# Substitutions in a minibinder against ribosome hibernation promoting factor

The target was ribosome hibernation promoting factor from Burkholderiaceae.

Target sequence: MNVQLSGHHVEVTPAIRDYLTEKLSRVRRHFDQVIDIHATFSVERSFQKAALRLHVKGHDFQAEDVENDLYAAIDLVVDKLDKQVLKYKNKNQEHHSDLKRQTA

Starting binder sequence: SPEPFDYDWYFEMLYAVLGDTDEIERAYQEYKGTSSERERRRIFREALEALLRENAGNERRRRILEQVRAALEASQ

Here is the predicted structure of the unmutated complex.
Amino acid sequence: MNVQLSGHHVEVTPAIRDYLTEKLSRVRRHFDQVIDIHATFSVERSFQKAALRLHVKGHDFQAEDVENDLYAAIDLVVDKLDKQVLKYKNKNQEHHSDLKRQTA
Amino acid sequence: SPEPFDYDWYFEMLYAVLGDTDEIERAYQEYKGTSSERERRRIFREALEALLRENAGNERRRRILEQVRAALEASQ
Repeated sequence: MNVQLSGHHVEVTPAIRDYLTEKLSRVRRHFDQVIDIHATFSVERSFQKAALRLHVKGHDFQAEDVENDLYAAIDLVVDKLDKQVLKYKNKNQEHHSDLKRQTA
Repeated sequence: SPEPFDYDWYFEMLYAVLGDTDEIERAYQEYKGTSSERERRRIFREALEALLRENAGNERRRRILEQVRAALEASQ
């Protein structure tokens, strides 16, 4: 698994890296293998933007959000990724569930 | 020299916070069609006021949009 973190007008500190890594653990549990994680952080005036791309086999997930605090922006982005992952997996499981209904 | 208001950054921010909307897209296309700072500022301000009306009932969105308006006015 490759993890790339970059900042635009903001230093990516060990604290930010550790926070993101811990928050992403819940998203990563949905997949056998995450191939790449790319996170970009930027600051403009009082706004702090976080953007993440999560690459798994056969699919990419992307989310971004902004808050006045970077940790809050990370939380929102991870929540968005969680929702996208759930929707993606439910769509695949919905097809599988239709097949199971034939046996009940 | 003083840094100008980064309209591209703020358009990307608005897409992130509000999602894809007709108003943001329309404003962005109009913005791309001009290089005049006076016109770009007018376009962005008008879009911002429309978005404030559309999102008046959403506390987080209203707070962020008001902060963007304050940032725009501070850049004059």

All structures and effects on binding described here were computational predictions, not measurements.

## Mutant 1: A to D at position 16

Binder A16, in helix 1, rested against target E64 and made a backbone hydrogen bond to target K80. The aspartate variant was predicted to leave the binder far less able to bind, and the starting design remained the current lead. D16 kept those contacts and formed a salt bridge with target K49, but placed its negative charge beside target E64. Repulsion and the extra bulk probably outweighed the new ion pair.

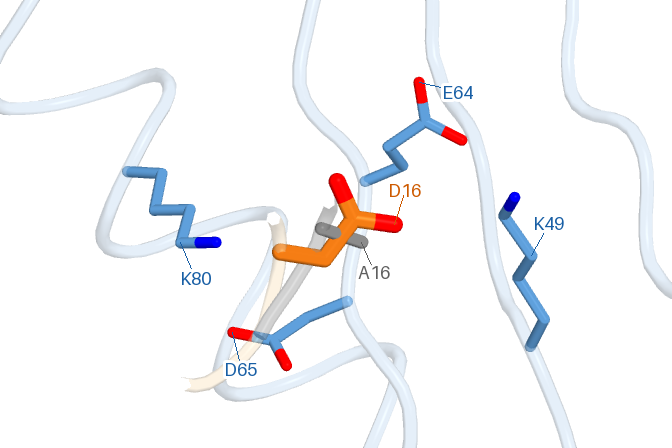
A to D at position 16 near target K49, E64, D65 and K80, with the old side chain in gray, the new one in orange and target residues in blue. Dashes in these pictures mark polar contacts in a single prediction; a bond that most other predictions lack is treated as absent in the text.

## Mutant 2: E to A at position 59

Binder E59, in helix 4, had no lasting contact with the target. Predicted affinity after the substitution turned out essentially unchanged, and the lead kept E59. Alanine made no steady contact either, so this charge apparently contributed little.

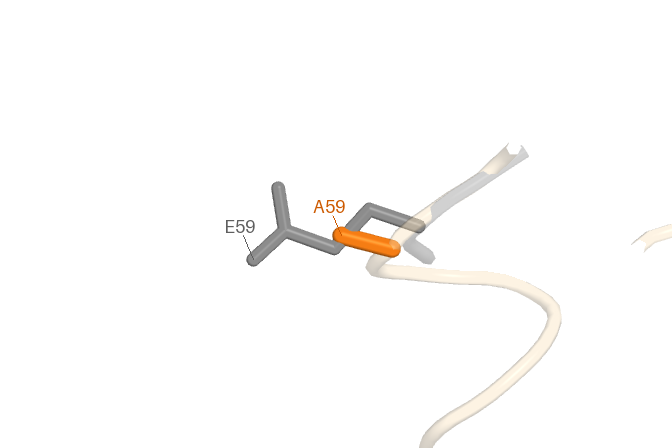
E to A at position 59, with no target residue near enough to draw.

## Mutant 3: D to Y at position 6

Binder D6, in the loop before helix 1, lay close to the like-charged target E44. The model indicated that tyrosine left the interface about as strong as before, and it was not adopted. Y6 removed the like-charge pairing and leaned on target E44, a seemingly favorable exchange whose lack of effect the contacts did not explain.

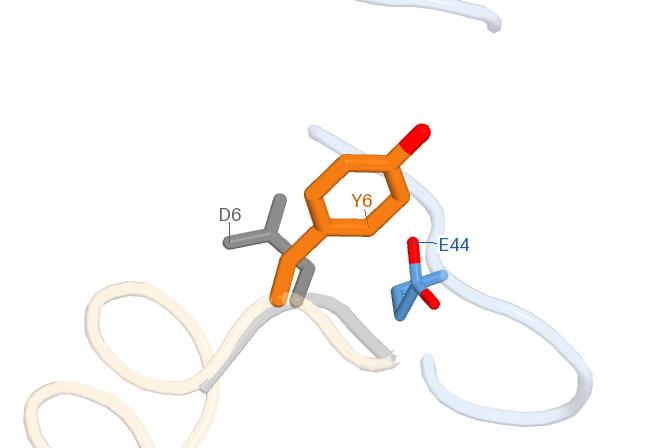
D to Y at position 6, beside target E44.

## Mutant 4: R to H at position 60

Binder R60, in helix 4, formed salt bridges with target D65 and E67 and a hydrogen bond to the backbone of target V66. Histidine rendered the binder much less potent in the prediction and was discarded. The mutant could not be placed confidently on the target. Shorter and mostly uncharged, histidine probably could not replace arginine along this acidic strand.

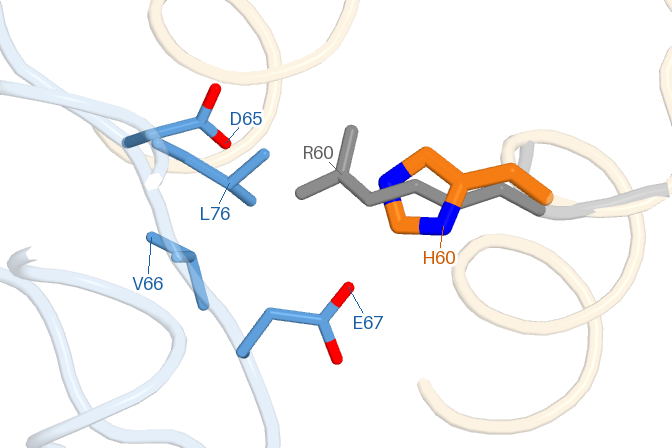
R to H at position 60, laid onto the earlier design's pose, with target D65, V66, E67 and L76.

## Mutant 5: W to F at position 9

Binder W9, in helix 1, lay against target E44, F47 and K49 and hydrogen-bonded to target S42. The phenylalanine variant was expected to bind far more weakly than the current lead, so W9 stayed. No reliable binding pose emerged. Phenylalanine has a smaller ring system and lacks the indole NH, so lost surface, the lost hydrogen bond or both may have been responsible.

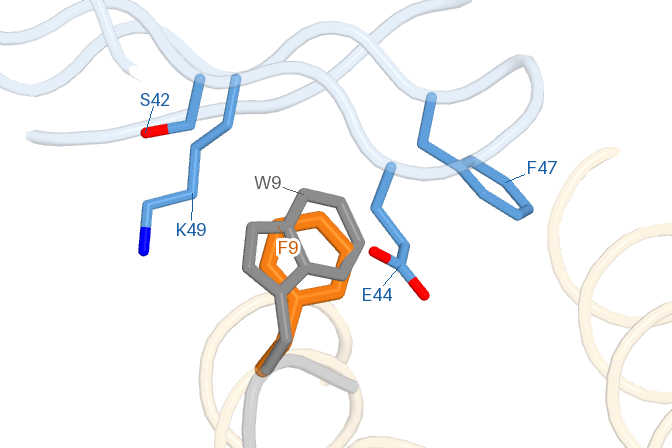
W to F at position 9, with target S42, E44, F47 and K49.

## Mutant 6: R to L at position 60

This substitution also replaced binder R60, the helix 4 partner of target D65, V66 and E67. With leucine installed, the design was computed to be a much inferior binder, and the lead was unchanged. Its position on the target was again uncertain. Leucine suits a helix but offers neither charge nor side-chain hydrogen bonds; together with histidine, it suggested a need for a long, positive side chain.

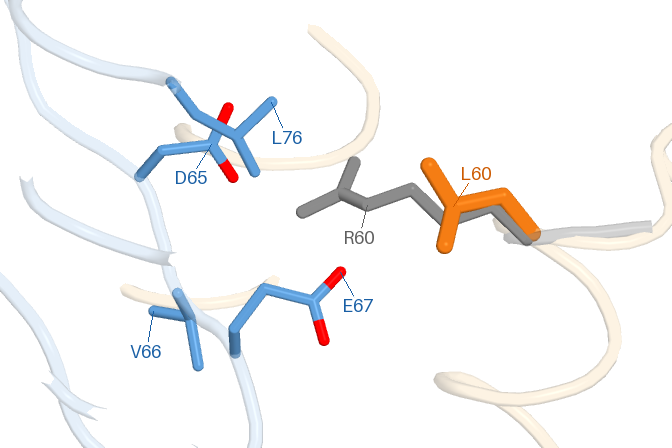
R to L at position 60, superimposed on the earlier design's pose, with target D65, V66, E67 and L76.

## Mutant 7: Y to F at position 10

Binder Y10, in helix 1, sat against target E44 and F47. The phenylalanine variant was predicted to be better able to bind and became the current lead. F10 preserved both contacts and also reached target R45. The tyrosine hydroxyl had made no hydrogen bond to the target, so removing it may have spared the cost of partly burying a polar group.

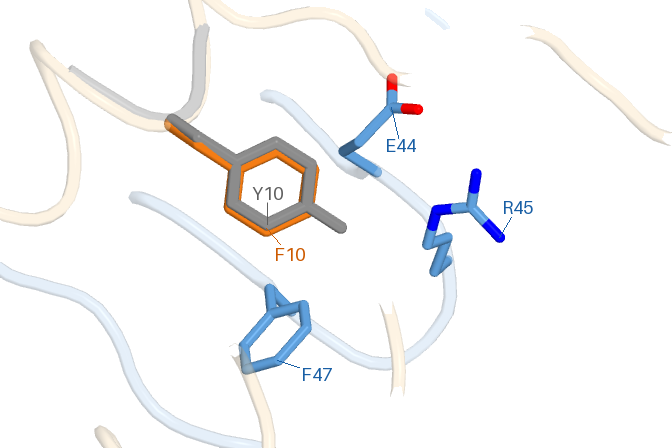
Y to F at position 10, with target E44, R45 and F47.

## Mutant 8: M to A at position 13

Binder M13, in helix 1, packed against target F47 and V66. Computed affinity with alanine turned out higher, and this mutant, which also carried F10, became the current lead. A13 only grazed target V66, so its own contacts did not explain the gain. Removing a long, flexible side chain may have let neighboring residues settle more comfortably onto the target.

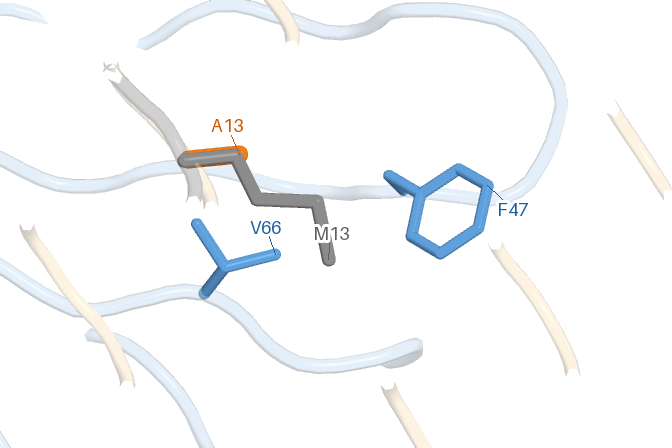
M to A at position 13, with target F47 and V66.

## Mutant 9: S to D at position 36

Binder S36 occupied a loop with no persistent target contact. According to the model, aspartate left the interface intact, and the lead retained serine. D36 also stayed clear of the target, presumably too distant for its charge to matter.

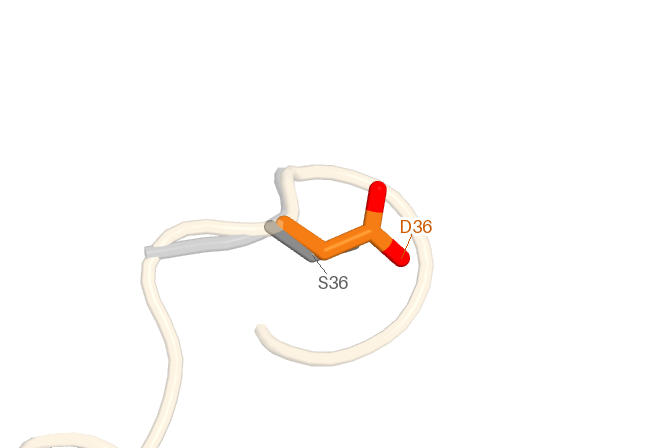
S to D at position 36, with no target residue within drawing range.

## Mutant 10: I to K at position 64

Binder I64, in helix 4, only brushed target F47, V66 and E67. Lysine was predicted to render the binder far less potent and was rejected. K64 formed salt bridges with target D65 and E67, lay against E67 and hydrogen-bonded to the backbone of target V66, while binder A71 gained contact with target F47. However, binder R60 lost those same salt bridges and that hydrogen bond. Lysine apparently displaced the arginine from its partners, and losing the hydrophobic isoleucine may also have disturbed packing.

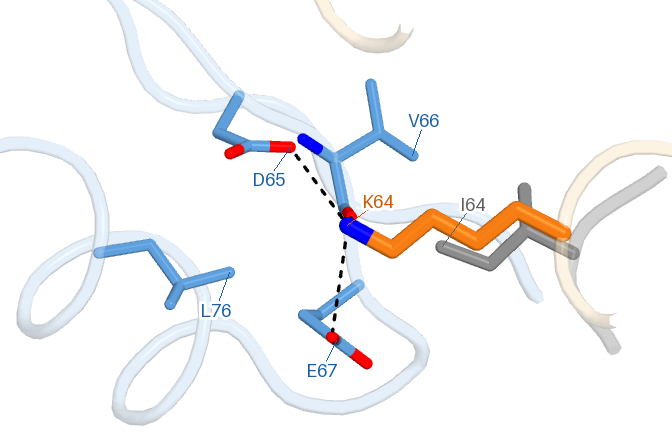
I to K at position 64, with target D65, V66, E67 and L76.

## Mutant 11: F to M at position 10

In the current lead, binder F10 in helix 1 contacted target E44, R45 and F47. The methionine variant was expected to bind about as tightly, and F10 was kept. M10 packed against target F47 alone. This suggested that a nonpolar side chain next to F47 mattered more than an aromatic ring or contact with E44 and R45.

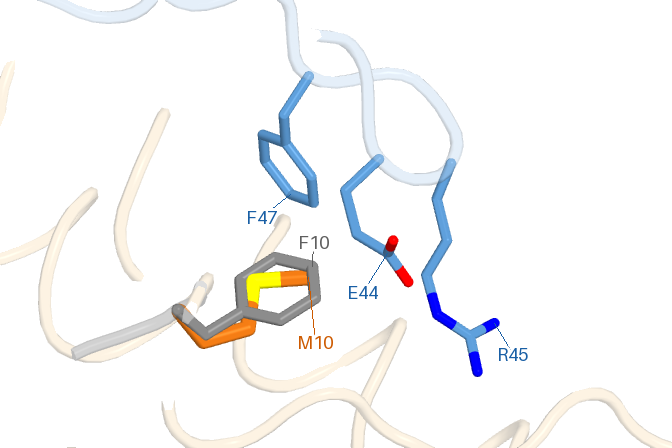
F to M at position 10, with target E44, R45 and F47.

## Mutant 12: S to N at position 75

Binder S75, near the end of helix 4, made only glancing contact with target R45. With asparagine installed, the design was modelled as an equivalent binder, and the lead stood. N75 hydrogen-bonded to target R45, but such a peripheral bond probably gained little over the bonds both groups could make with water.

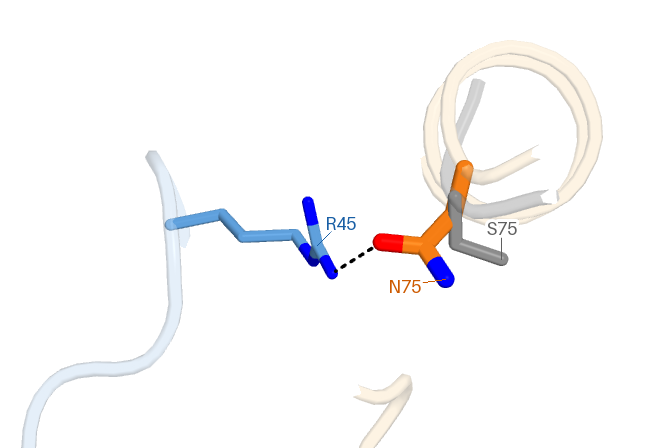
S to N at position 75, beside target R45.

## Mutant 13: D to Y at position 6

This substitution was repeated in the lead carrying F10 and A13, where binder D6 still lay near the negative charge of target E44. The variant was predicted to be about as able to bind and was not carried forward. Y6 again rested on target E44. Target R45 gained a backbone hydrogen bond with binder P4 and packing with binder A71, but lost its contact with binder F10. This edge of the interface seemed able to rearrange at little cost or benefit.

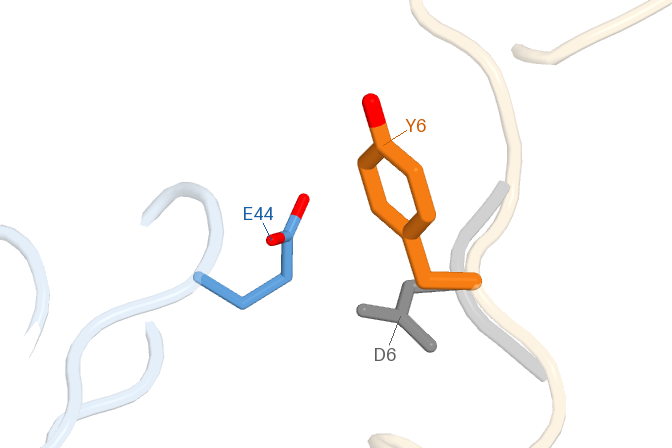
D to Y at position 6 in the later lead, beside target E44.

## Mutant 14: P to V at position 4

Binder P4, in the opening loop, just skimmed target R45. Modelled affinity with valine turned out much the same, so proline stayed. V4 lightly touched target E44 and R45. Elsewhere, binder E3 gained a salt bridge and binder A71 a backbone hydrogen bond with target R45, while binder I64 packed against target E67. These additions brought no clear benefit, perhaps because most involved an exposed, flexible arginine.

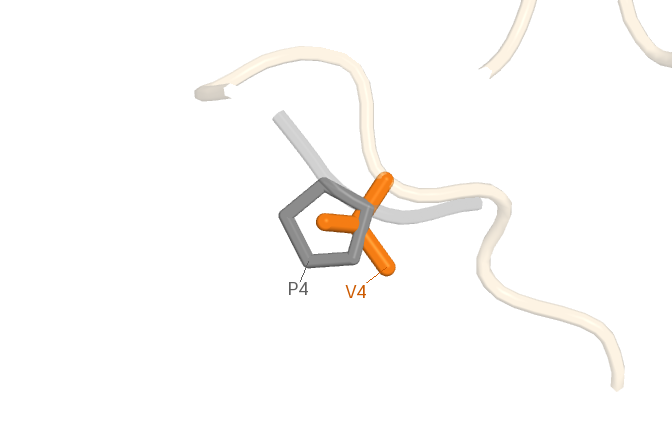
P to V at position 4, with no target residue close enough to show.

## Mutant 15: V to P at position 68

Binder V68, in helix 4, rested on target F47. The model indicated that proline greatly weakened the interface, and valine was retained. No dependable pose was found. Proline lacks the backbone NH needed within a helix and probably distorted the segment carrying binder R60, R63 and Q67, so the result said little about valine's own contribution.

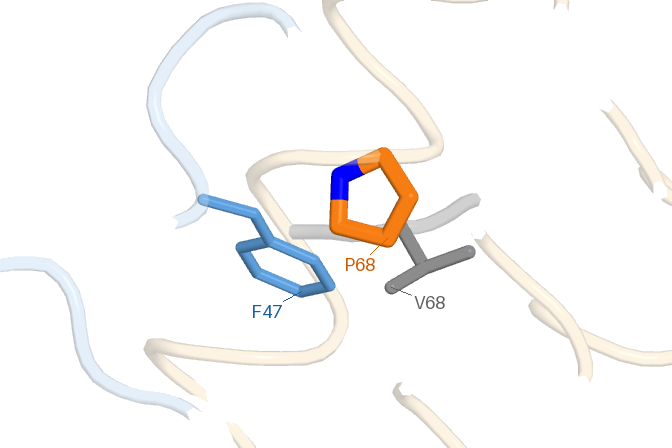
V to P at position 68, beside target F47.

## Mutant 16: R to A at position 38

Binder R38, in helix 3, had no regular contact with the target. Alanine rendered the binder neither more nor less potent in the prediction and was not adopted. A38 likewise stayed out of the interface. Binder E3 no longer sat near the like-charged target E44, apparently with little consequence.

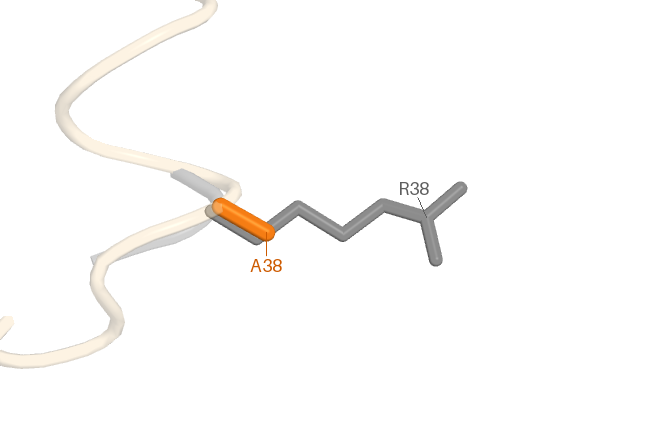
R to A at position 38, with no target residue near enough to appear.

## Mutant 17: Q to L at position 67

Binder Q67, in helix 4, lay against target F47 and hydrogen-bonded to target N68. The leucine variant was expected to bind more weakly than the current lead and was set aside. L67 kept the contact with target F47 but could not make the hydrogen bond. Greater hydrophobicity apparently did not compensate for losing the amide.

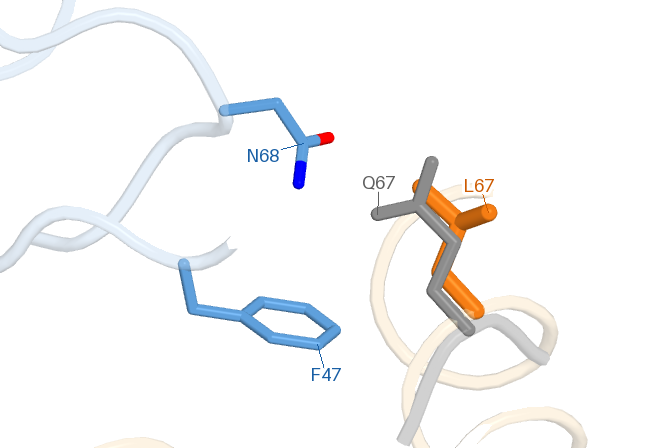
Q to L at position 67, with target F47 and N68.

## Mutant 18: A to L at position 16

In the current lead, binder A16 in helix 1 touched target E64 and D65 and made a backbone hydrogen bond to target K80. With leucine installed, the design was predicted to be a far inferior binder, so alanine stayed.

L16 packed against target K49, E64 and D65 but lost the bond to K80. Binder W9 lost its hydrogen bond to target S42, binder A13 replaced binder V17 against target V66, and binder E12 came near the like-charged target E64. The larger side chain seemed to have shifted helix 1. As aspartate had also fared badly, limited space was a plausible shared cause.

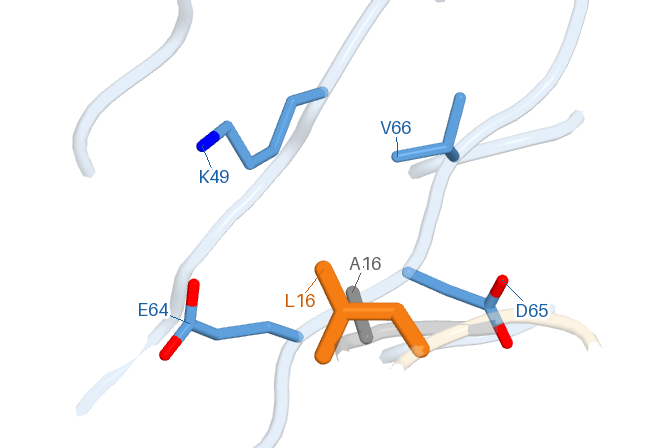
A to L at position 16, with target K49, E64, D65 and V66.

## Mutant 19: Q to F at position 67

This substitution again replaced binder Q67, which linked helix 4 to target F47 and N68. The phenylalanine variant was predicted to be far less able to bind, and the lead kept glutamine. F67 packed against target F47 but, like leucine, offered no hydrogen bond to target N68. Binder R63 also lost its bond to target N68, and binder V17 its contact with target V66. The bulky ring may have unsettled its neighbors, which would explain a larger penalty than leucine's.

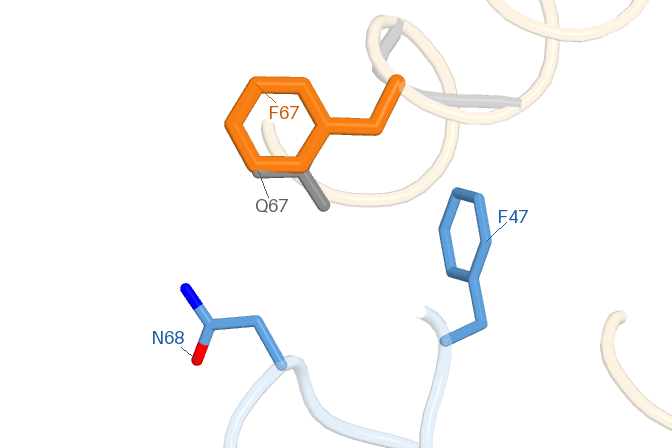
Q to F at position 67, with target F47 and N68.

## The final design

The best design carried Y to F at position 10 and M to A at position 13. It was predicted to bind far better than the starting design, with a confidently modelled interface.

Final binder sequence: SPEPFDYDWFFEALYAVLGDTDEIERAYQEYKGTSSERERRRIFREALEALLRENAGNERRRRILEQVRAALEASQ

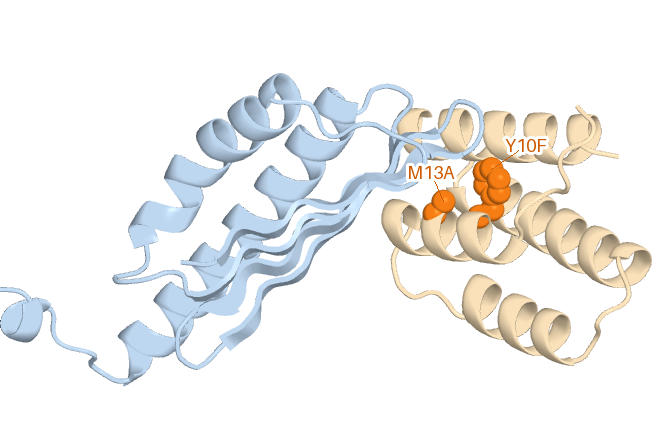
The final complex, with the target in pale blue, the binder in pale orange and side chains that differ from the start as orange spheres.

## What the predictions favored against this target

Binder helices 1 and 4 carried the interface. In helix 1, the predictions favored tryptophan at position 9, covering target V43, E44, F47 and K49 and bonding to S42. They preferred a nonpolar phenylalanine or methionine at position 10 beside target F47, and small alanines at positions 13 and 16. Binder E12 paired with target K49 and binder V17 touched target V66, though neither was varied.

In helix 4, they favored arginine at position 60 for the target's acidic D65 and E67, and glutamine at position 67 to combine packing on target F47 with a hydrogen bond to N68. Binder V68 also rested on target F47, and the untested binder R63 engaged target E67 and N68.

The predictions argued against bulk or negative charge at binder position 16, a smaller ring at 9, shorter uncharged residues at 60, a competing lysine at 64, hydrophobic replacements at 67 and proline at 68. Added peripheral contacts with target E44 and R45 were not enough to improve predicted binding.